# Designing a minibinder for a bacterial biotin/lipoyl-binding protein

Target, a bacterial biotin/lipoyl-binding protein: MHDIKIPKMGQSTVEVDLAKWLVKAGDRVEKGTVLAEVESEKVTLEIESDVAGVVDALLVGENEATEVGVVICRIQPD

Starting binder: SNNGALAADAEDRRRFESYSMQSAILIRILEEKVRGSASKRRELEEYKQFFLEAETVQEAKFALAKLMALLAEVN

Here is the predicted structure of the unmutated complex.
């Protein structure tokens, strides 16, 4: 099982909002597939999968605040 | 053999280098455009530091996205 975490996205950025999921549990993804949009202050940033596989679970809801380093998604890798 | 993994690593390196080159170009442009604003100069300095410290494709992509957003704001 592969964890997708909120990556470092700025010098002082700690808290971000999960704005939108672009995938759901059961979806097949490739490396580079955009999984989610997060908002950091005035910028929308895209979180990509770094593996090919199947989405196992989404762990943070849309419009929820989360933090750098939090696991937001699990992927069963190929 | 890990030919698929090697190709993926090469693609990551290519993406990282491409994002980094675009960011470097934007930084040069932004340095001129923000000369009149202390707050925008500070913002640019933060983005430059993150750009310089970026180690992953995802971080390089984020650095570029922030620089593009700043450019749109100051145009």
């Amino acid at each position: 099982m592969h964890d997708i975490k909120i990556p470092k996205m700025g010098q002082s950025t700690v808290e971000v909002d999960l704005a939108k999921w672009l995938v759901k549990a059961g979806d097949r993804v490739e490396k580079g597939t955009v999984l989610a949009e997060v908002e950091s202050e005035k910028v929308t940033l895209e979180i990509e999968s770094d593996v090919a596989g199947v989405v196992d679970a989404l762990l943070v809801g849309e419009n929820e605040a989360t933090e750098v380093g939090v696991v937001i998604c699990r992927i069963q890798p190929d | 053999s890990n030919n698929g993994a090697l190709a993926a690593d090469a693609e990551d390196r290519r993406r990282f280098e491409s994002y980094s080159m675009q960011s470097a170009i934007l930084i040069r442009i932004l340095e001129e455009k923000v000369r009149g604003s202390a707050s925008k100069r500070r913002e640019l300095e933060e983005y430059k530091q993150f750009f310089l410290e970026a180690e992953t494709v995802q971080e390089a992509k984020f650095a570029l996205a922030k620089l593009m957003a700043l450019l749109a704001e100051v145009n």

Every structure and outcome here comes from computation, and nothing has been measured in a lab.

## Helix 3 and the target's loops

What does E59L/K66R do in the binder's helix 3? It is computed to be strongly unfavorable. In the starting design, which remains the parent sequence, binder K66 hydrogen-bonds to target T13 and the M9 backbone and rests against V43, while binder E59 grazes target K8. The mutant cannot be placed reliably on the target, so its contacts cannot show which change is responsible.

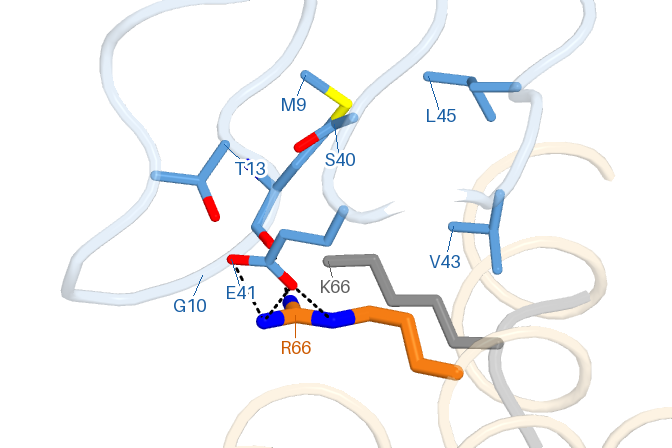
K66R near target M9, T13 and V43, with the old side chain gray, the new one orange and target residues blue. Dashes in these pictures mark polar contacts in a single prediction; a bond that most other predictions lack is treated as absent in the text.

How does F50M/K66Y, spanning helices 2 and 3, fare? This mutant is computed to be favorable and becomes the parent sequence. Binder M50 keeps the phenylalanine's packing on target M9 and G10, though not K8. Binder Y66 trades the lysine's hydrogen bonds for one to target S40 and lies against M9, V43 and L45. The binder also loses its contacts with target Q11 and a like-charge pairing of its K40 with target K42. A ring plausibly suits this nonpolar patch, but neither change is tested alone.

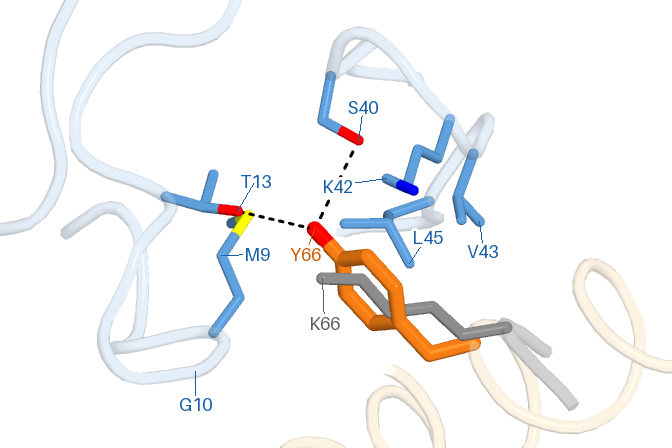
K66Y among target M9, S40, V43 and L45.

What follows from Y19H/F62K, in helices 1 and 3? The pair is computed to be highly unfavorable, and no dependable complex emerges. Binder Y19 only brushes target E48 in the parent sequence, whereas binder F62 sits against target P7, M9, L45 and I47. Putting a charge among those nonpolar side chains is the likelier cause.

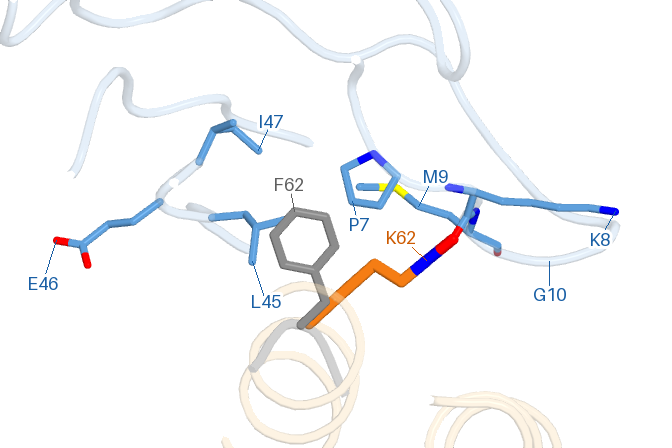
F62K beside target P7, M9, L45 and I47.

## Helix 2 and the surrounding contacts

Does E46A/Y47L in helix 2 make a difference? It is computed to be neutral and is not kept. Binder E46 packs on target G10 and hydrogen-bonds to Q11 and S12, and binder Y47 just reaches target K42. Neither replacement holds a steady contact, but salt bridges appear from binder E59 and E73 to target K8 and K42, respectively. Either the lost contacts matter little or the new ones compensate.

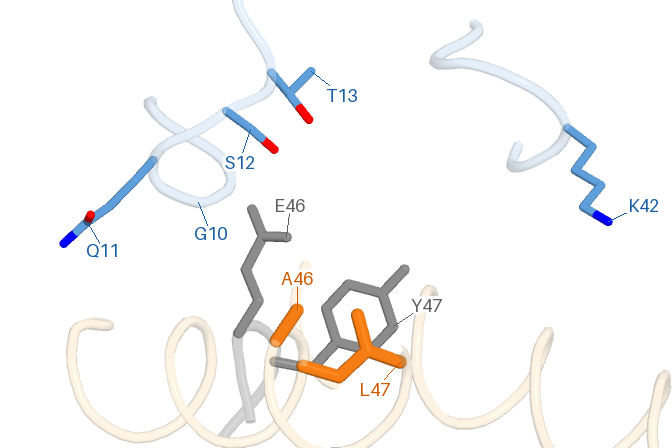
E46A/Y47L with target G10, Q11, S12 and K42.

What about R15K/A69M, in helices 1 and 3? The result is computed to be unfavorable. Binder M69 packs on target K42 and V43, which alanine hardly reaches, but binder K15 loses the arginine's salt bridge to target E48. Lysine is shorter and has a smaller charged group, so keeping the charge may not be enough.

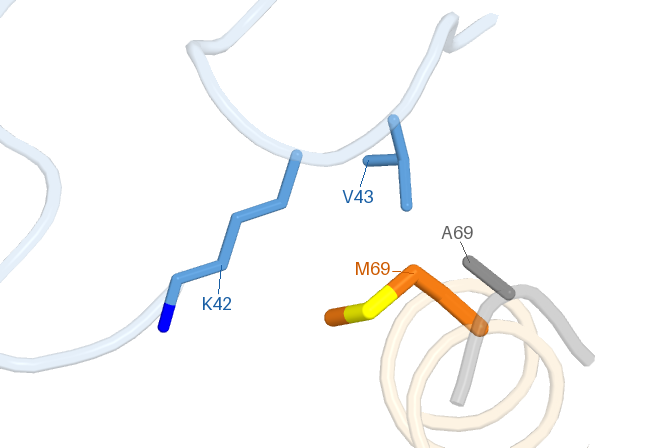
A69M next to target K42 and V43.

## The surface around target M9, V43 and L45

How does M50T/F62I compare with the parent sequence? Its effect is computed to be negligible, so the parent sequence stays. Binder T50 keeps target G10 but loses M9. Binder I62 still covers target P7, M9 and L45 without reaching I47, and binder Y66 slips off target L45. Position 62 apparently needs a nonpolar side chain more than it needs a ring.

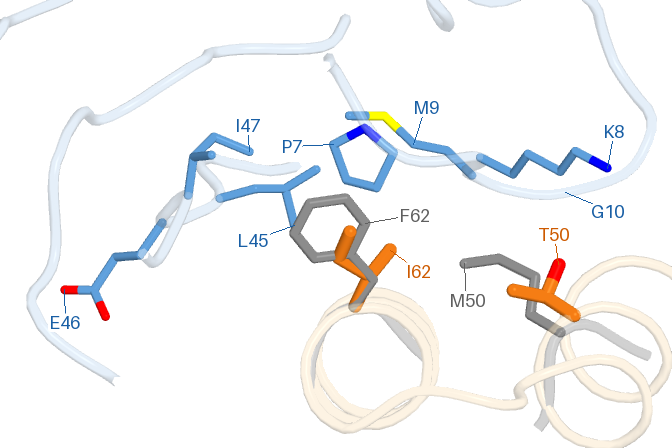
M50T/F62I with target P7, M9, G10 and L45.

What comes of E53D/A65V, in helices 2 and 3? It is computed to be favorable, and both changes are carried forward. Binder V65 packs on target V43 and L45, which alanine only skims. Binder D53 lightly meets target K8, where the glutamate has no steady partner. Binder Q58 gains packing on target E48 but loses a hydrogen bond to the target E46 backbone, and binder F62 leaves target I47. Valine's two methyl groups probably fill a nonpolar gap, although D53 may contribute.

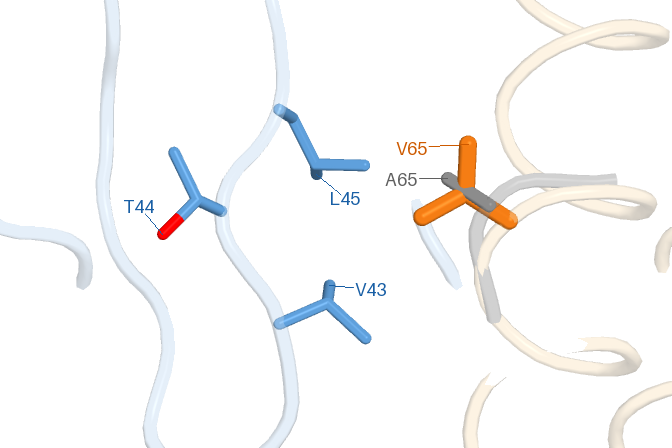
A65V facing target V43, T44 and L45.

What happens with R15L/K61Q, in helices 1 and 3? This mutant is computed to be strongly unfavorable. In the parent sequence, binder R15 forms a salt bridge with target E48, and binder K61 with both target E46 and E48. Leucine makes no steady contact, and glutamine scarcely reaches E48. The binder also loses its D9 bridge to target K31 and its Q58 hydrogen bond to the target E48 backbone. This acidic strand seems to need positive partners.

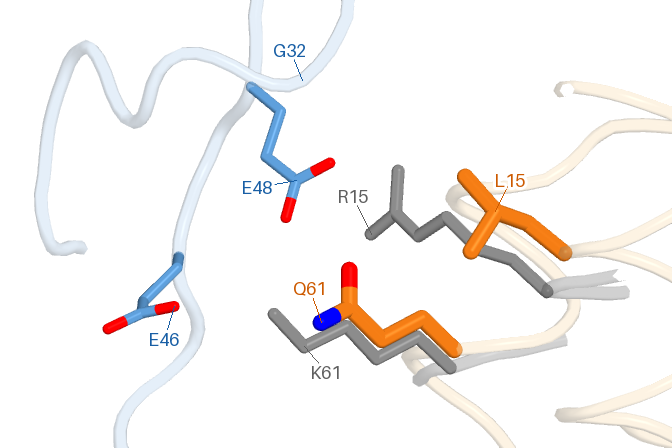
R15L/K61Q opposite target E46 and E48.

And Y47F/F62Y, which removes one hydroxyl and adds another? The exchange is computed to be unfavorable. Binder F47 now packs on target K42. Binder Y62 keeps target P7, M9 and L45 and adds packing and a backbone hydrogen bond at target E46, while binder Q58 loses target P7. The contacts do not readily explain the decline, though a hydroxyl may be costly to bury here.

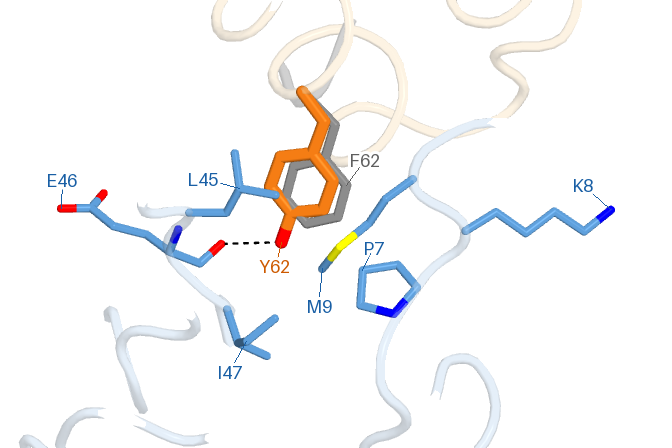
F62Y near target P7, M9, L45 and E46.

How do the larger side chains of E59Y/F62W fare in helix 3? They are computed to be unfavorable together. Binder Y59 extends the glutamate's packing on target K8 to P7 and M9 and hydrogen-bonds to the K8 backbone. Binder W62 adds target V38 and I47 and, like binder Q58, gains a hydrogen bond to the target E46 backbone. However, binder M50 loses target G10. The bulk may shift the binder, and a broader footprint evidently does not guarantee a better prediction.

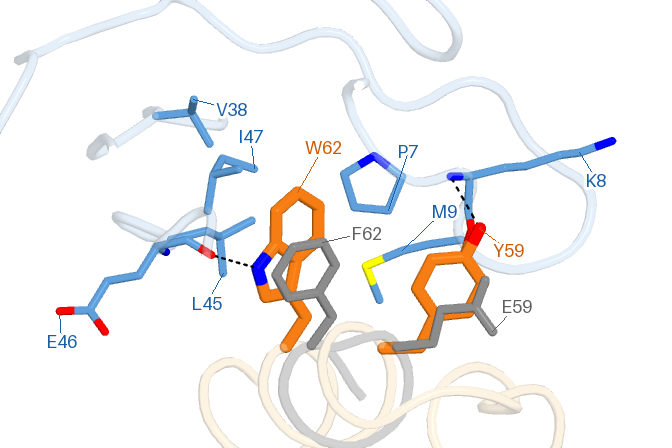
E59Y/F62W with target P7, K8, M9, V38 and L45.

## Helix 3 along the target's strand

What is the effect of Q58K/Y66L? It is computed to be very unfavorable, leaving the binder with no trustworthy placement. In the parent sequence, binder Q58 packs on target P7 and E48 and hydrogen-bonds to the E48 backbone. Binder Y66 hydrogen-bonds to target S40 and lies on K42 and V43. Leucine cannot make that bond and lysine lacks glutamine's amide, so either change could be responsible.

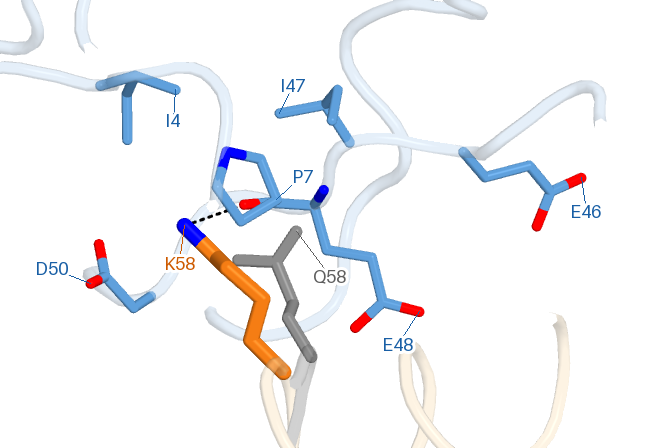
Q58K near target P7, E46 and E48.

Where does R15E/V65K lead? The mutant is computed to be strongly unfavorable. Binder E15 loses the bridge to target E48, whose charge it now shares. Binder K65 keeps the valine's contact with target L45 but not V43. Also gone are the binder's D9 bridge to target K31, K61 bridge to target E46 and Q58 packing on target E48. Both new charges look poorly matched to their surroundings.

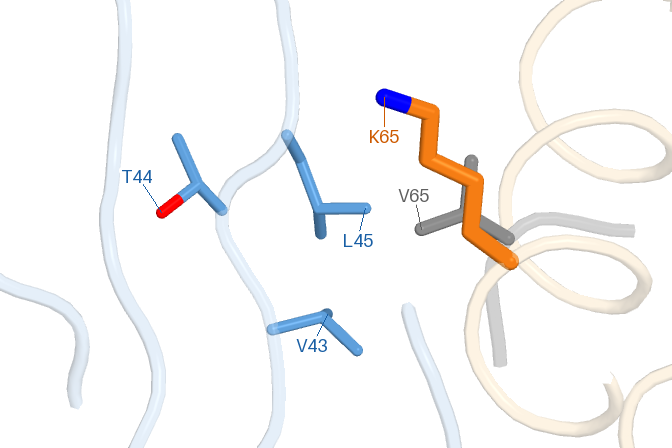
V65K beside target V43, T44 and L45.

How does Y47I/F62E turn out? It is computed to be highly unfavorable. Binder I47 loses a faint contact with target K42, which seemed harmless in the Y47L mutant. Binder E62 retains target M9 and L45 and hydrogen-bonds to the M9 backbone, but loses P7. Binder Q58 gains a hydrogen bond to the target E46 backbone, while binder M50, Q58 and E59 all shed packing. Together with F62K, this suggests that the site resists either charge.

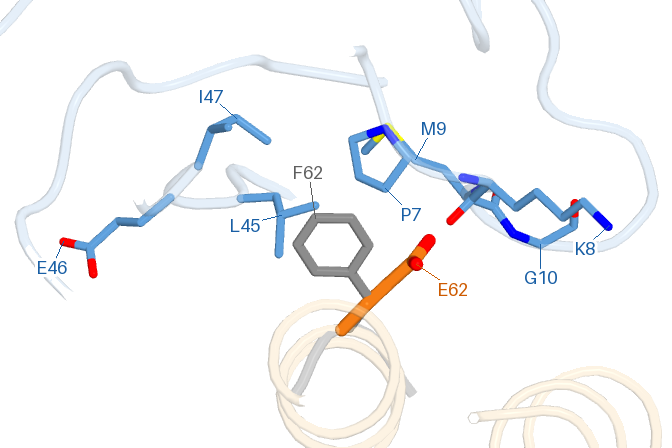
F62E among target P7, M9 and L45.

What does S39K/V65E bring? This pair is computed to be unfavorable. Binder position 39, in helix 2, has no steady target contact as serine or lysine. Binder E65 keeps target L45 but loses V43, just as K65 does, which points to a preference for a compact nonpolar residue.

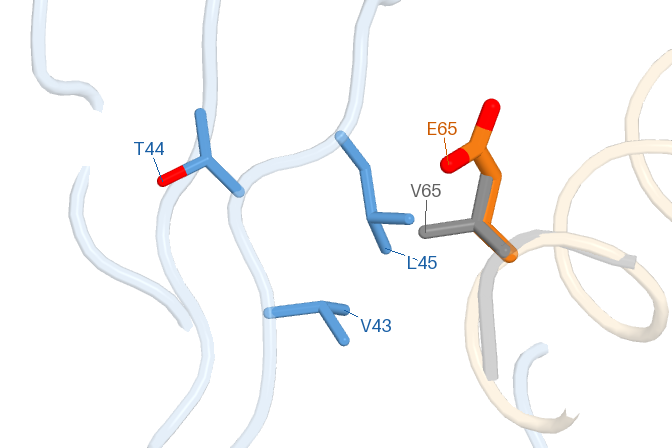
V65E opposite target V43, T44 and L45.

What is the outcome of K61H/Y66I? The combination is computed to be strongly unfavorable. Histidine, shorter and mostly uncharged, loses both of binder K61's salt bridges to target E46 and E48. Binder I66 keeps target K42 but loses V43 and the hydrogen bond to S40. Binder Q58 and E59 lose packing too, and new contacts from binder Y47, Q58 and F62 apparently cannot compensate.

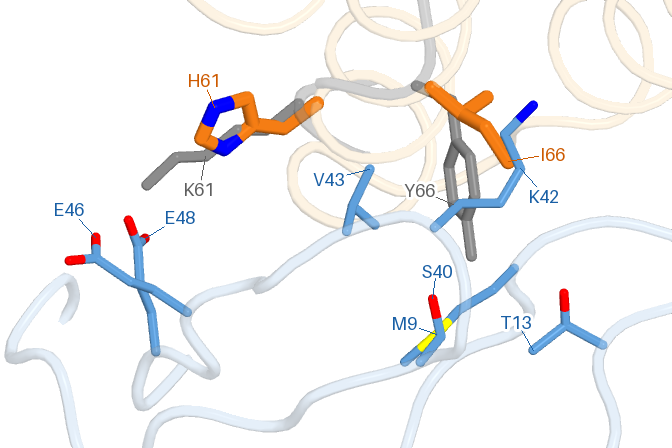
K61H/Y66I with target S40, K42, V43, E46 and E48.

## The periphery of the interface

What does A7F/F51L do, in the binder's N-terminal loop and helix 2? It is computed to be favorable, and the mutant becomes the parent sequence. Neither position contacts the target steadily before or after, so the contacts leave the gain unexplained. An effect on the binder's own fold is possible.

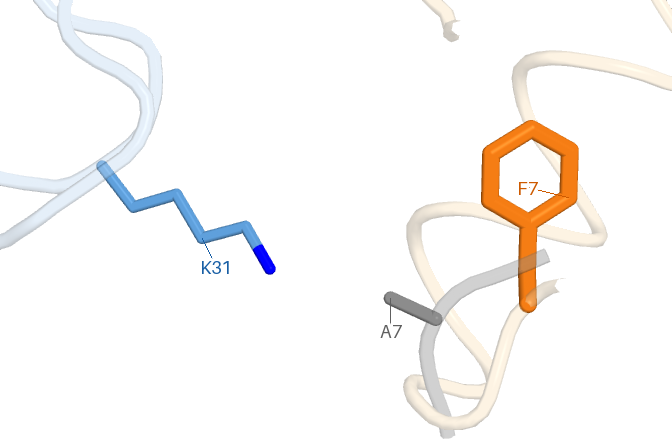
A7F with target K31.

How does R35A/S39A, in helices 1 and 2, compare? It is computed to be neutral and is not adopted. Neither binder position has a steady target contact in either form, which fits the unchanged result.

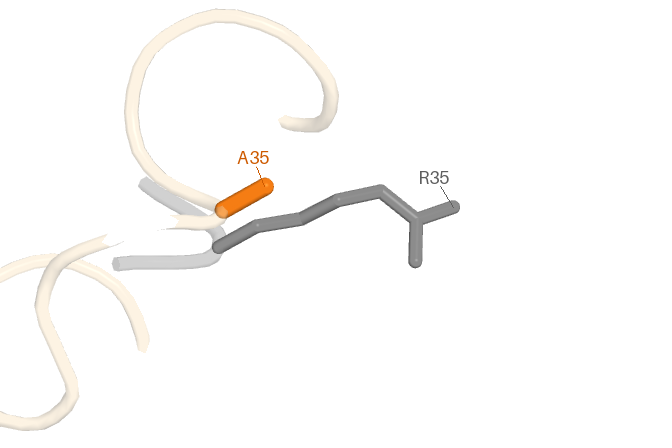
R35A, with no target residue close enough to be drawn.

## What the predictions favor

The best design carries A7F/F50M/F51L/E53D/A65V/K66Y. It is computed to be far more favorable than the start, with a confidently predicted interface.

Final binder: SNNGALFADAEDRRRFESYSMQSAILIRILEEKVRGSASKRRELEEYKQMLLDAETVQEAKFALVYLMALLAEVN

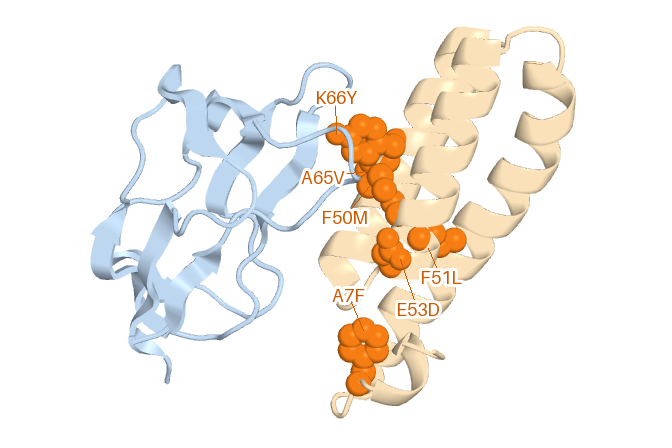
The whole final complex, with the target pale blue, the binder pale orange and side chains that differ from the start as orange spheres.

Because the changes come in pairs, individual preferences are inferences. The predictions favor a binder whose helix 3 covers the target's nonpolar surface. Binder position 62 suits phenylalanine or isoleucine against target P7, M9 and L45. Position 65 suits a compact valine against target V43 and L45, and position 66 suits tyrosine, which combines packing with a hydrogen bond to target S40. From helix 2, M50 covers target M9 and G10, though threonine appears tolerable.

Beside this surface, the predictions favor binder R15 and K61 opposite the acidic target E46 and E48, with binder Q58 hydrogen-bonding to the target backbone. Acidic binder residues also pair with target K8, K31 and K42, although their value is less clear.

The predictions argue against charge at binder positions 62 and 65, tyrosine or tryptophan at 62, and giving up R15, K61 or Y66. Above all, they favor side chains matched in size and chemistry to the target over ones that merely touch more of it.